The starting design was a 76-residue minibinder directed at a bacterial amino acid ABC transporter ATP-binding protein.

Target sequence: MAAQSGFVFRGHNLFAHKTTLDNITEGPIVVRGEDPQSARERAKALLEQVGLSEHADKYPFQLSGGQQQRVGIARALALRPSVVLFDEPTSALDPETVGEVLTVMRDLAEQRWTMVVVTHEIRFAREVADDVLFIDGGVVVERGAPEQVILEPQEPRTRAFLKRILDPL

Starting binder: MSKKTRKYFPIDPEGIIALLPPPSDSEEEADRFVDLVQEFLERARKKGLPLSAFNPILAGLDDPIEAMERALEEAQ

Co-folded model of the target and the binder:
């Protein structure tokens, strides 16, 4: 099975029979041929970065959905990607755990990771993005600074989308 | 939906994409990254490809611009 790289998707797809630590070191060791001791030390640092320092020996079934997603983020980072791709990373999570994942992603943004994030979390996008694209029907309808696209949308389709998301009642 | 079938799921029909380009002293370089991402997403969308299809390419490259150029070529 090919190792997962720099991609974080709405489902985490962790190896159920591997610990948290082993899930993170799989790509570096097996695919990249990194020294196992070095890979484990870096994986522990990544776990600390995603707030899971005490969960290295846990299996996926012992983790919440939000914790599993954060392990998935650490696993993606372990391959040292030049661009991290997130595809709706919180859409399948219970509301209680969404904030935990978004906090990790904000920390990554502050560390200046290059990121492409497909999301419906508009407040998050406004807070961290340098640029925003609005896509509808497979086409980029509007793009620009977060303040412009999100707070002052020019296109009717962008306005309609944001009205639905920001004013759901 | 009782059956578990693996399918490629395209990017949702509508949504926001937040971009954090690589650090650069050049506005042209940052604009280049955004242009490449836009073209990549539109092409991947037309083909119904998930972003995960480009994982191996992006992980192997040190330069974000080069990574997106390679992803764009693979989306052809």
């Amino acid at each position: 099975m090919a190792a997962q790289s720099g991609f974080v998707f709405r489902g985490h797809n962790l190896f159920a029979h591997k610990t948290t630590l082993d899930n993170i070191t799989e790509g570096p060791i097996v695919v990249r041929g990194e020294d196992p001791q070095s890979a484990r030390e870096r994986a522990k640092a990544l776990l600390e970065q995603v707030g899971l320092s005490e969960h290295a020996d846990k299996y996926p079934f012992q983790l919440s959905g939000g914790q599993q997603q954060r392990v998935g983020i650490a696993r993606a980072l372990a391959l040292r990607p030049s661009v991290v791709l997130f595809d709706e990373p919180t859409s399948a999570l219970d509301p209680e755990t969404v904030g935990e994942v978004l906090t990790v992603m904000r920390d990554l943004a502050e560390q200046r990771w290059t990121m492409v994030v497909v999301t419906h979390e508009i407040r998050f996008a406004r807070e961290v993005a340098d640029d925003v694209l609005f896509i509808d029907g497979g086409v980029v309808v509007e793009r620009g600074a977060p303040e412009q696209v999100i707070l002052e949308p020019q296109e009717p389709r962008t306005r309609a989308f944001l009205k639905r998301i920001l004013d759901p009642l | 939906m009782s059956k578990k079938t693996r399918k490629y799921f395209p990017i949702d029909p509508e949504g926001i994409i937040a971009l954090l380009p690589p650090p650069s002293d050049s506005e042209e370089e940052a604009d280049r990254f955004v242009d490449l991402v836009q073209e990549f997403l539109e092409r991947a969308r037309k083909k119904g490809l998930p972003l995960s299809a480009f994982n191996p390419i992006l992980a192997g490259l040190d330069d974000p611009i080069e990574a997106m150029e390679r992803a764009l070529e693979e989306a052809q």

The binder laid a strand, residues 14 to 20, between target strands, pairing its backbone with Met115 to Thr119 on one side and Asp130 to Ile135 on the other. Its helices covered neighboring surface, including target Val83, Leu85, Val116 and Val140. All structures and binding effects described here were predicted by computation, and none was measured.

## Round 1: F9S, L19I, P21Y

Binder Phe9 had no lasting target contact, Leu19 lay against target Val116, Asp131 and Leu133, and Pro21 rested on Asp130. The combination was predicted to strengthen binding and became the working design. Ile19 kept the backbone pairing but left Val116, while Tyr21 packed against and hydrogen-bonded to both aspartates. Tyrosine's ring and hydroxyl may suit this polar edge, though no mutation was tested separately.

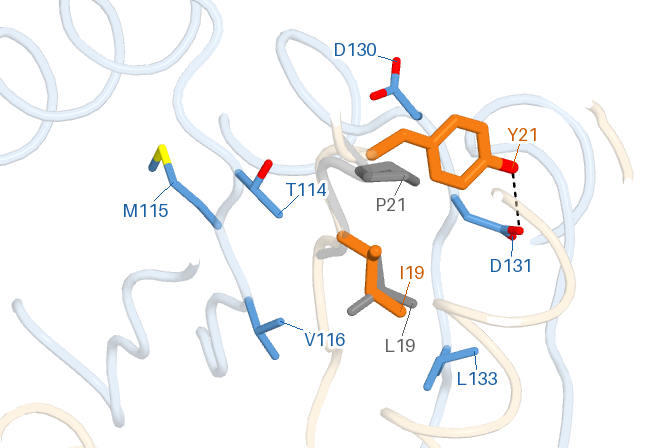
L19I and P21Y, with old side chains gray, new ones orange, and target residues including Val116, Asp130, Asp131 and Leu133 blue. In every panel, a dashed line is a polar contact in that particular model; the text counts only contacts that most of the models share.

## Round 2: L61Y

Binder Leu61, in a loop, hydrogen-bonded through its backbone to target Ser82. Tyrosine brought a large predicted loss, and the binder could not be placed reliably. The ring may have been hard to accommodate, but the backbone contact does not explain the result.

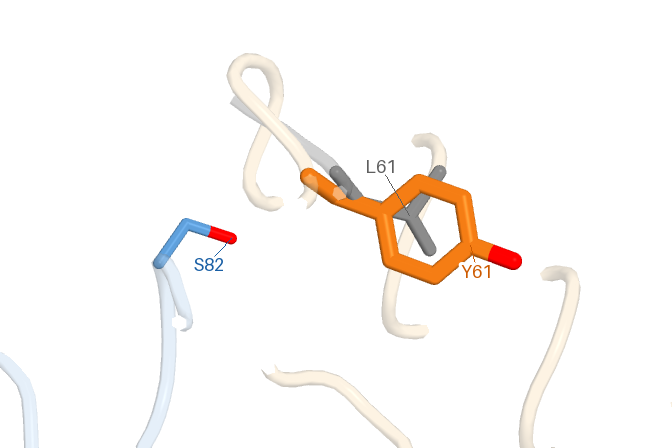
L61Y laid onto the earlier pose, beside target Ser82.

## Round 3: L20I, S52E, L61Y

Binder Leu20 sat among target Ala109, Met115, Val128 and Ala129. Helical Ser52 grazed target His12, Leu85 and Asp87, and Leu61 bonded to target Ser82. Binding was predicted to weaken greatly, with no dependable pose. Since L61Y had done this alone, the other mutations could not be judged.

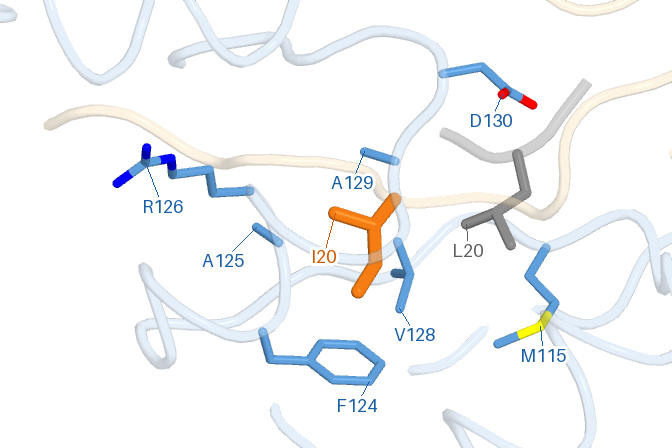
L20I laid onto the earlier pose, near target Met115, Val128 and Ala129.

## Round 4: A67P

Ala67, in the binder's third helix, only brushed target Ser82 and Val83. The predicted loss was large, and the binder's placement became uncertain. Proline lacks the amide hydrogen that helices rely on, so it probably disturbed the binder's own fold.

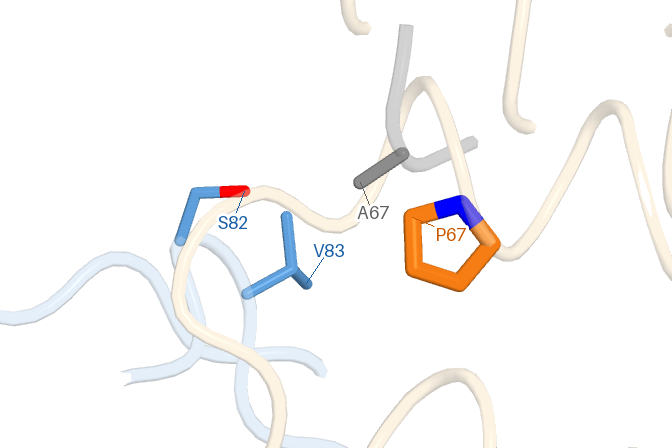
A67P laid onto the earlier pose, near target Ser82 and Val83.

## Round 5: P10I, P13E, I17A

In the loop before the binder's strand, Pro10 had no regular partner and Pro13 skimmed target Ile135. Strand residue Ile17 contacted target Val118, Leu133 and Ile135. Predicted binding hardly changed, and the working design stayed.

The pose shifted: Ile10 reached target Ile135, Glu13 paired with that residue's backbone, and Ala17 paired with target Thr119. The new loop contacts may have offset those lost by binder Glu14.

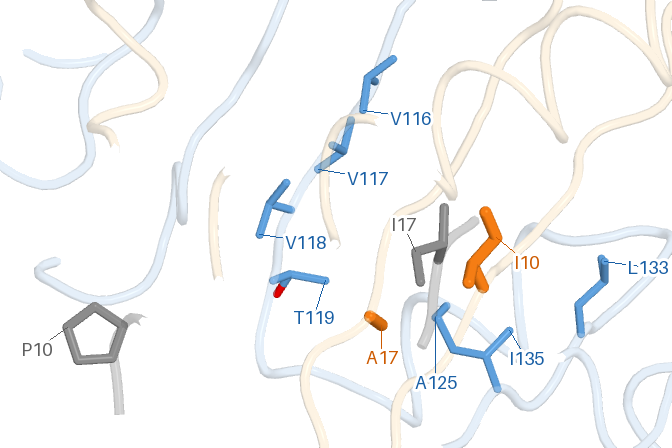
I17A and P10I with target Val118, Thr119, Leu133 and Ile135.

## Round 6: F33Q, E42D, R45M

Along the binder's first helix, Phe33 covered target Val83, Thr114 and Val116, Glu42 hydrogen-bonded to the backbone of target Val140, and Arg45 formed a salt bridge with target Asp87. These mutations were predicted to weaken binding sharply. In a shifted pose, Gln33 and Asp42 held no persistent contacts, and Met45 lay on target Ile135. Lost hydrophobic cover, shorter reach and lost charge could each have contributed.

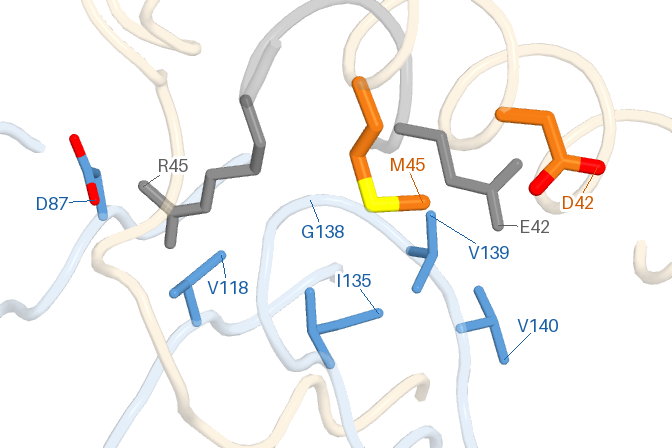
R45M and E42D with target Asp87, Ile135, Val139 and Val140.

## Round 7: L20V, R45A, N55Q

Binder Leu20 occupied the pocket by target Met115, Arg45 paired with target Asp87, and Asn55, in the second helix, bonded to the backbone of target Leu85. The predicted effect was about neutral, and the variant was not kept. The binder moved, with Val20 pairing with target Asp131, Ala45 touching target Gly138, and Gln55 disengaged. New packing by binder Ile16 on target Val118 and His120 may have compensated.

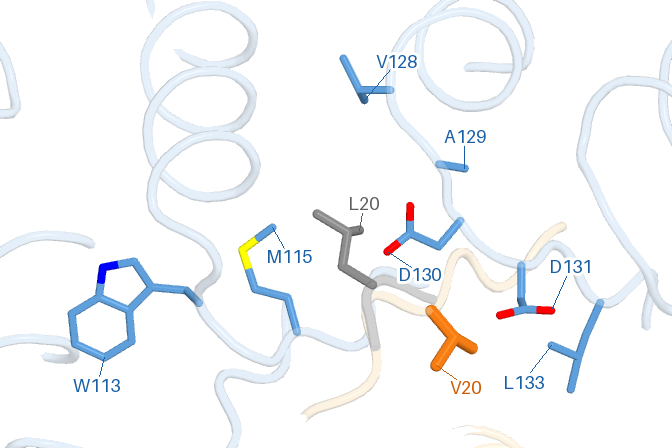
L20V with target Met115, Val128, Asp131 and Leu133.

## Round 8: E14T

Glu14 began the binder's strand, lying against target Phe134, Asp136 and Phe161 and forming a salt bridge with Arg164. Threonine produced a large predicted loss and left no trustworthy pose. Short and uncharged, it could not replace the salt bridge, whose value plausibly outweighed glutamate's repulsion from Asp136.

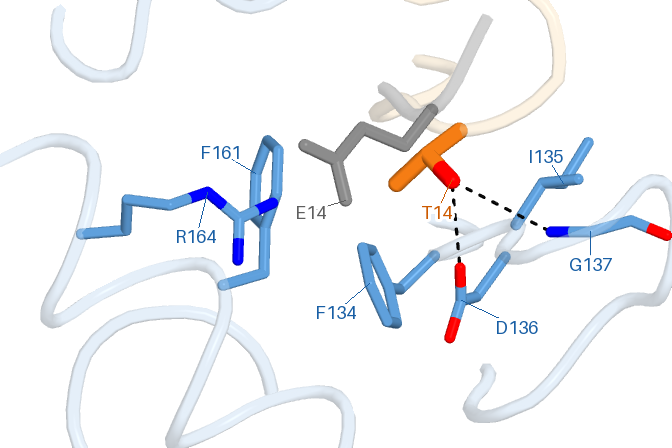
E14T with target Phe134, Asp136, Phe161 and Arg164.

## Round 9: I17L, L20F, Y21F

Binder Ile17 paired with target Leu133, Leu20 filled the pocket by target Met115, and Tyr21 bonded to target Asp130 and Asp131. Predicted binding fell steeply. The strand slipped by one residue: Leu17 took over the backbone partner of binder Ile16, Phe20 took the place of Ile19, and Phe21 entered the pocket. This register apparently suited the side chains poorly, although no single mutation could be blamed.

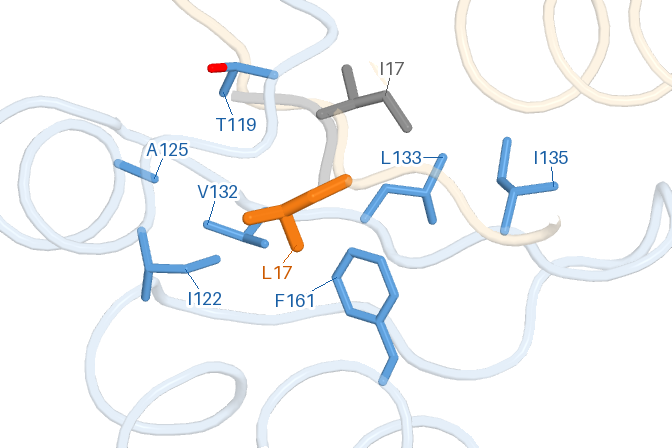
I17L with target Thr119, Val132 and Phe161.

## Round 10: E14R, A18P, L61V

Binder Glu14 paired with target Arg164, and Leu61 bonded to target Ser82. Mid-strand Ala18 paired with target Val117 and touched Ala125. A large predicted loss followed. Arg14 put a positive charge near Arg164, Pro18 added packing on target Val117, Thr119 and Ala129, and Val61 kept its backbone bond. Charge repulsion and proline's poor fit to strand geometry were both plausible causes.

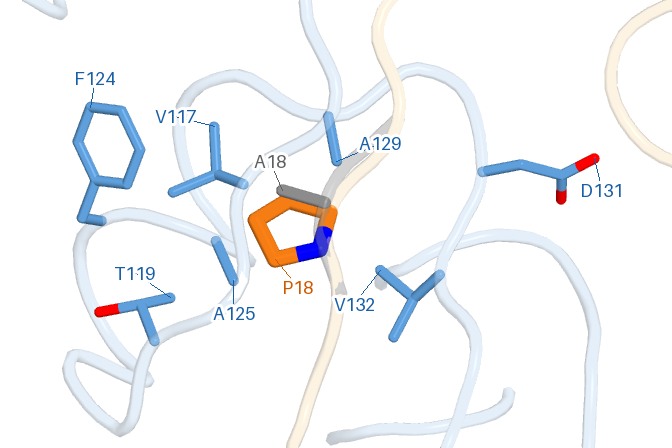
A18P with target Val117, Thr119, Ala125 and Ala129.

## Round 11: I16F

Ile16 of the binder's strand paired with target Thr119 and nestled among Ile122, Val132, Phe134 and Phe161. Phenylalanine was predicted to weaken binding. It moved to target Val118 and Ile135, while binder Ile17 took over Thr119 and binder Glu14 lost its aromatic neighbors. The ring was probably a poor fit for the original pocket.

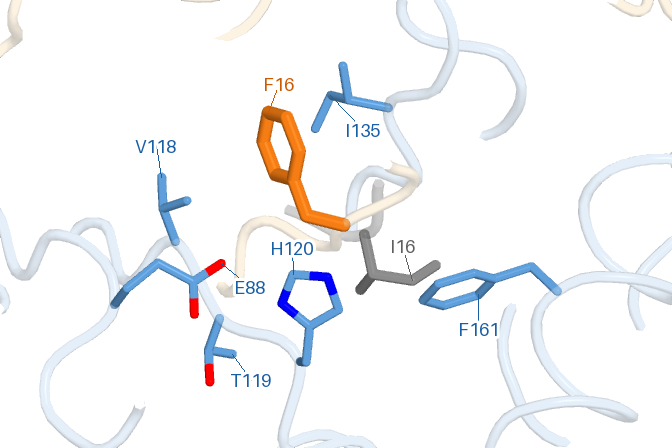
I16F, with the old binder laid onto the new pose, near target Val118, Thr119 and Ile135.

## Round 12: E14S, A18M, Q38A

Binder Glu14 bridged to target Arg164, and Ala18 touched target Ala125. Gln38, in the first helix, rested on target Val140 and hydrogen-bonded to Arg143. The result was a predicted loss. Ser14 bonded to target Asp136, Met18 spread onto target residues including Phe124 and Val128, and Ala38 made only glancing contact. The extra packing seemingly failed to repay the lost interactions with the arginines, or itself caused crowding.

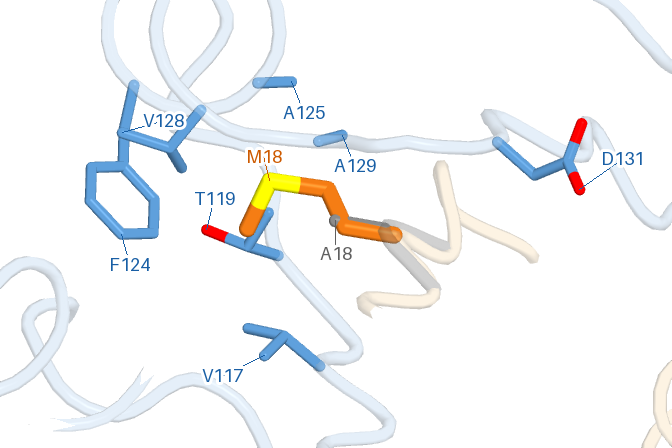
A18M with target Val117, Phe124, Ala125 and Val128.

## Round 13: A59L

Binder Ala59, in a loop, sat against target Leu79. With leucine, binding was predicted to weaken greatly, and no reliable complex emerged. The site probably had room only for a small side chain.

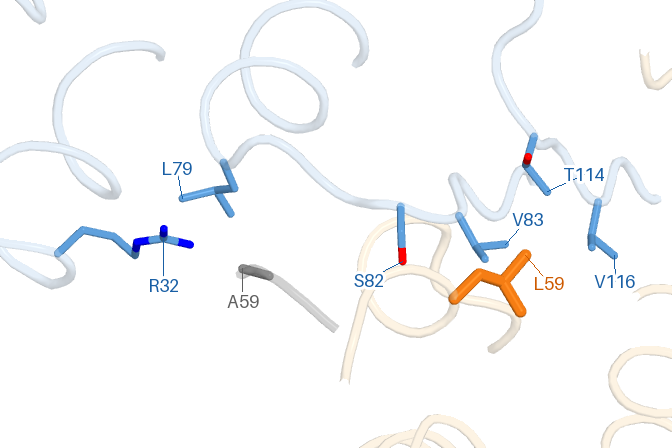
A59L laid onto the earlier pose, near target Arg32, Leu79 and Val83.

## Round 14: I17A

Binder Ile17 lay against target Val118, Leu133 and Ile135. Alanine, now tried alone, gave a predicted gain and entered the working design. It gave up that packing but kept the backbone bond to Leu133, unlike in round 5. Binder Glu42 and Lys46 gained contact with target Gly138, suggesting that the smaller side chain let the first helix settle closer.

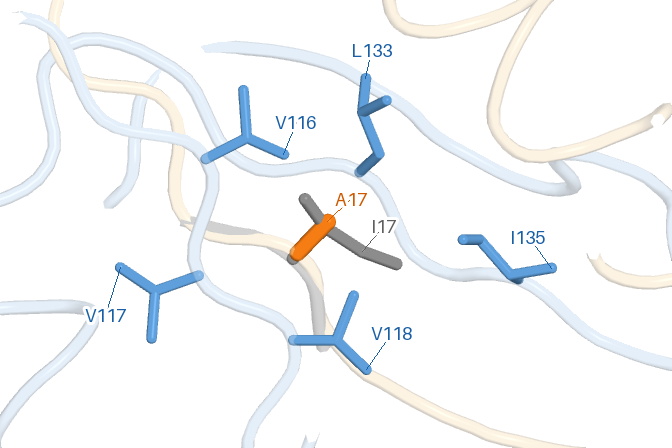
I17A with target Val118, Leu133 and Ile135.

## Round 15: P10I

Pro10 lay in a binder loop without sustained target contact. Isoleucine was predicted to weaken binding. It found no partner either, so direct contacts do not explain the loss. Proline may have helped by stiffening the approach to the strand.

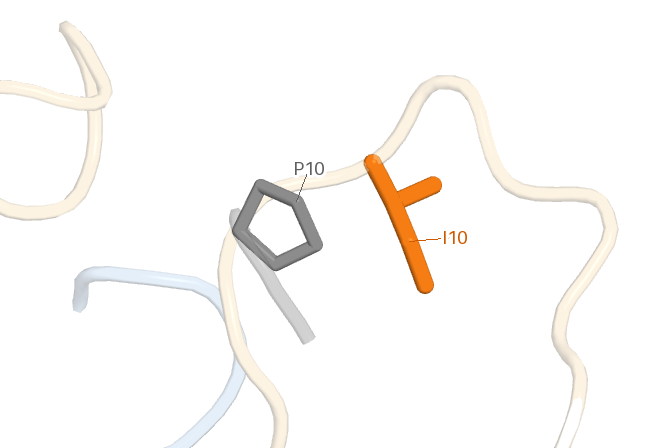
P10I, with the old binder laid onto the new pose and no target residue close enough to draw.

## Round 16: A18E, F33Y, R45K

Binder Ala18 touched target Ala125, Phe33 covered target Val83 and Thr114, and Arg45 paired with target Asp87. Together the mutations caused a large predicted loss. Glu18 lay among target Val117, Phe124, Ala125 and Ala129, Tyr33 lost Val83, and Lys45 left Asp87 for target Gly137. A charge in such nonpolar surroundings was probably costly despite a hydrogen bond to the Ala125 backbone, but its effect was not isolated.

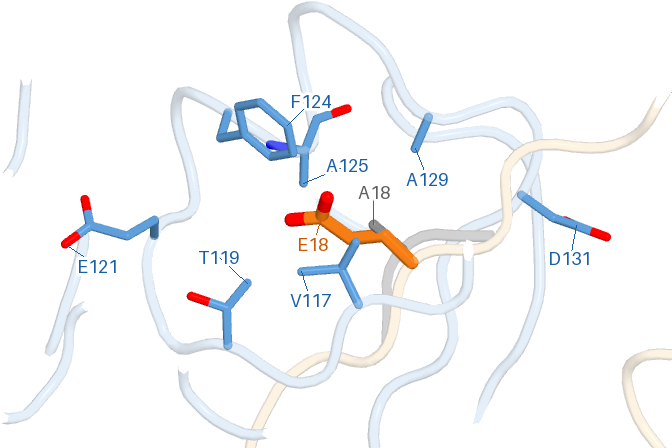
A18E with target Val117, Phe124, Ala125 and Ala129.

## The final design

The best design came from round 14 and carried F9S, I17A, L19I and P21Y. It had a confidently modelled interface and a large predicted gain over the start.

Final binder: MSKKTRKYSPIDPEGIAAILYPPSDSEEEADRFVDLVQEFLERARKKGLPLSAFNPILAGLDDPIEAMERALEEAQ

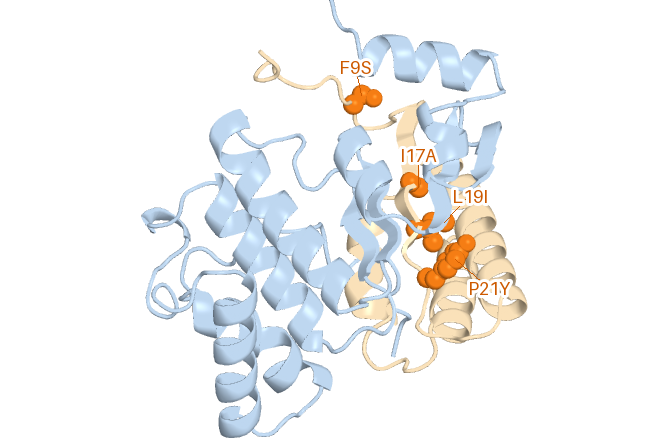
The final complex, with the target pale blue, the binder pale orange, and side chains that differ from the start as orange spheres.

The predictions favored a binder strand paired in register with the target on both sides. Along it, they favored glutamate at 14 facing target Arg164, aliphatic Ile16 and Leu20 in hydrophobic pockets, and small alanines at 17 and 18. Ile19 and Tyr21, supported only as part of a combined change, lay against target Asp131.

The favored helices kept hydrophobic Phe33 on target Val83, polar Gln38 and Glu42 by target Arg143 and Val140, and positive Arg45 opposite target Asp87, although these too were tested only in groups. The predictions argued against bulkier side chains at binder positions 16, 59 and 61, proline in the third helix, and isoleucine in place of Pro10 or threonine in place of Glu14. Less directly, they also argued against a large or charged residue at 18, however much new contact it offered.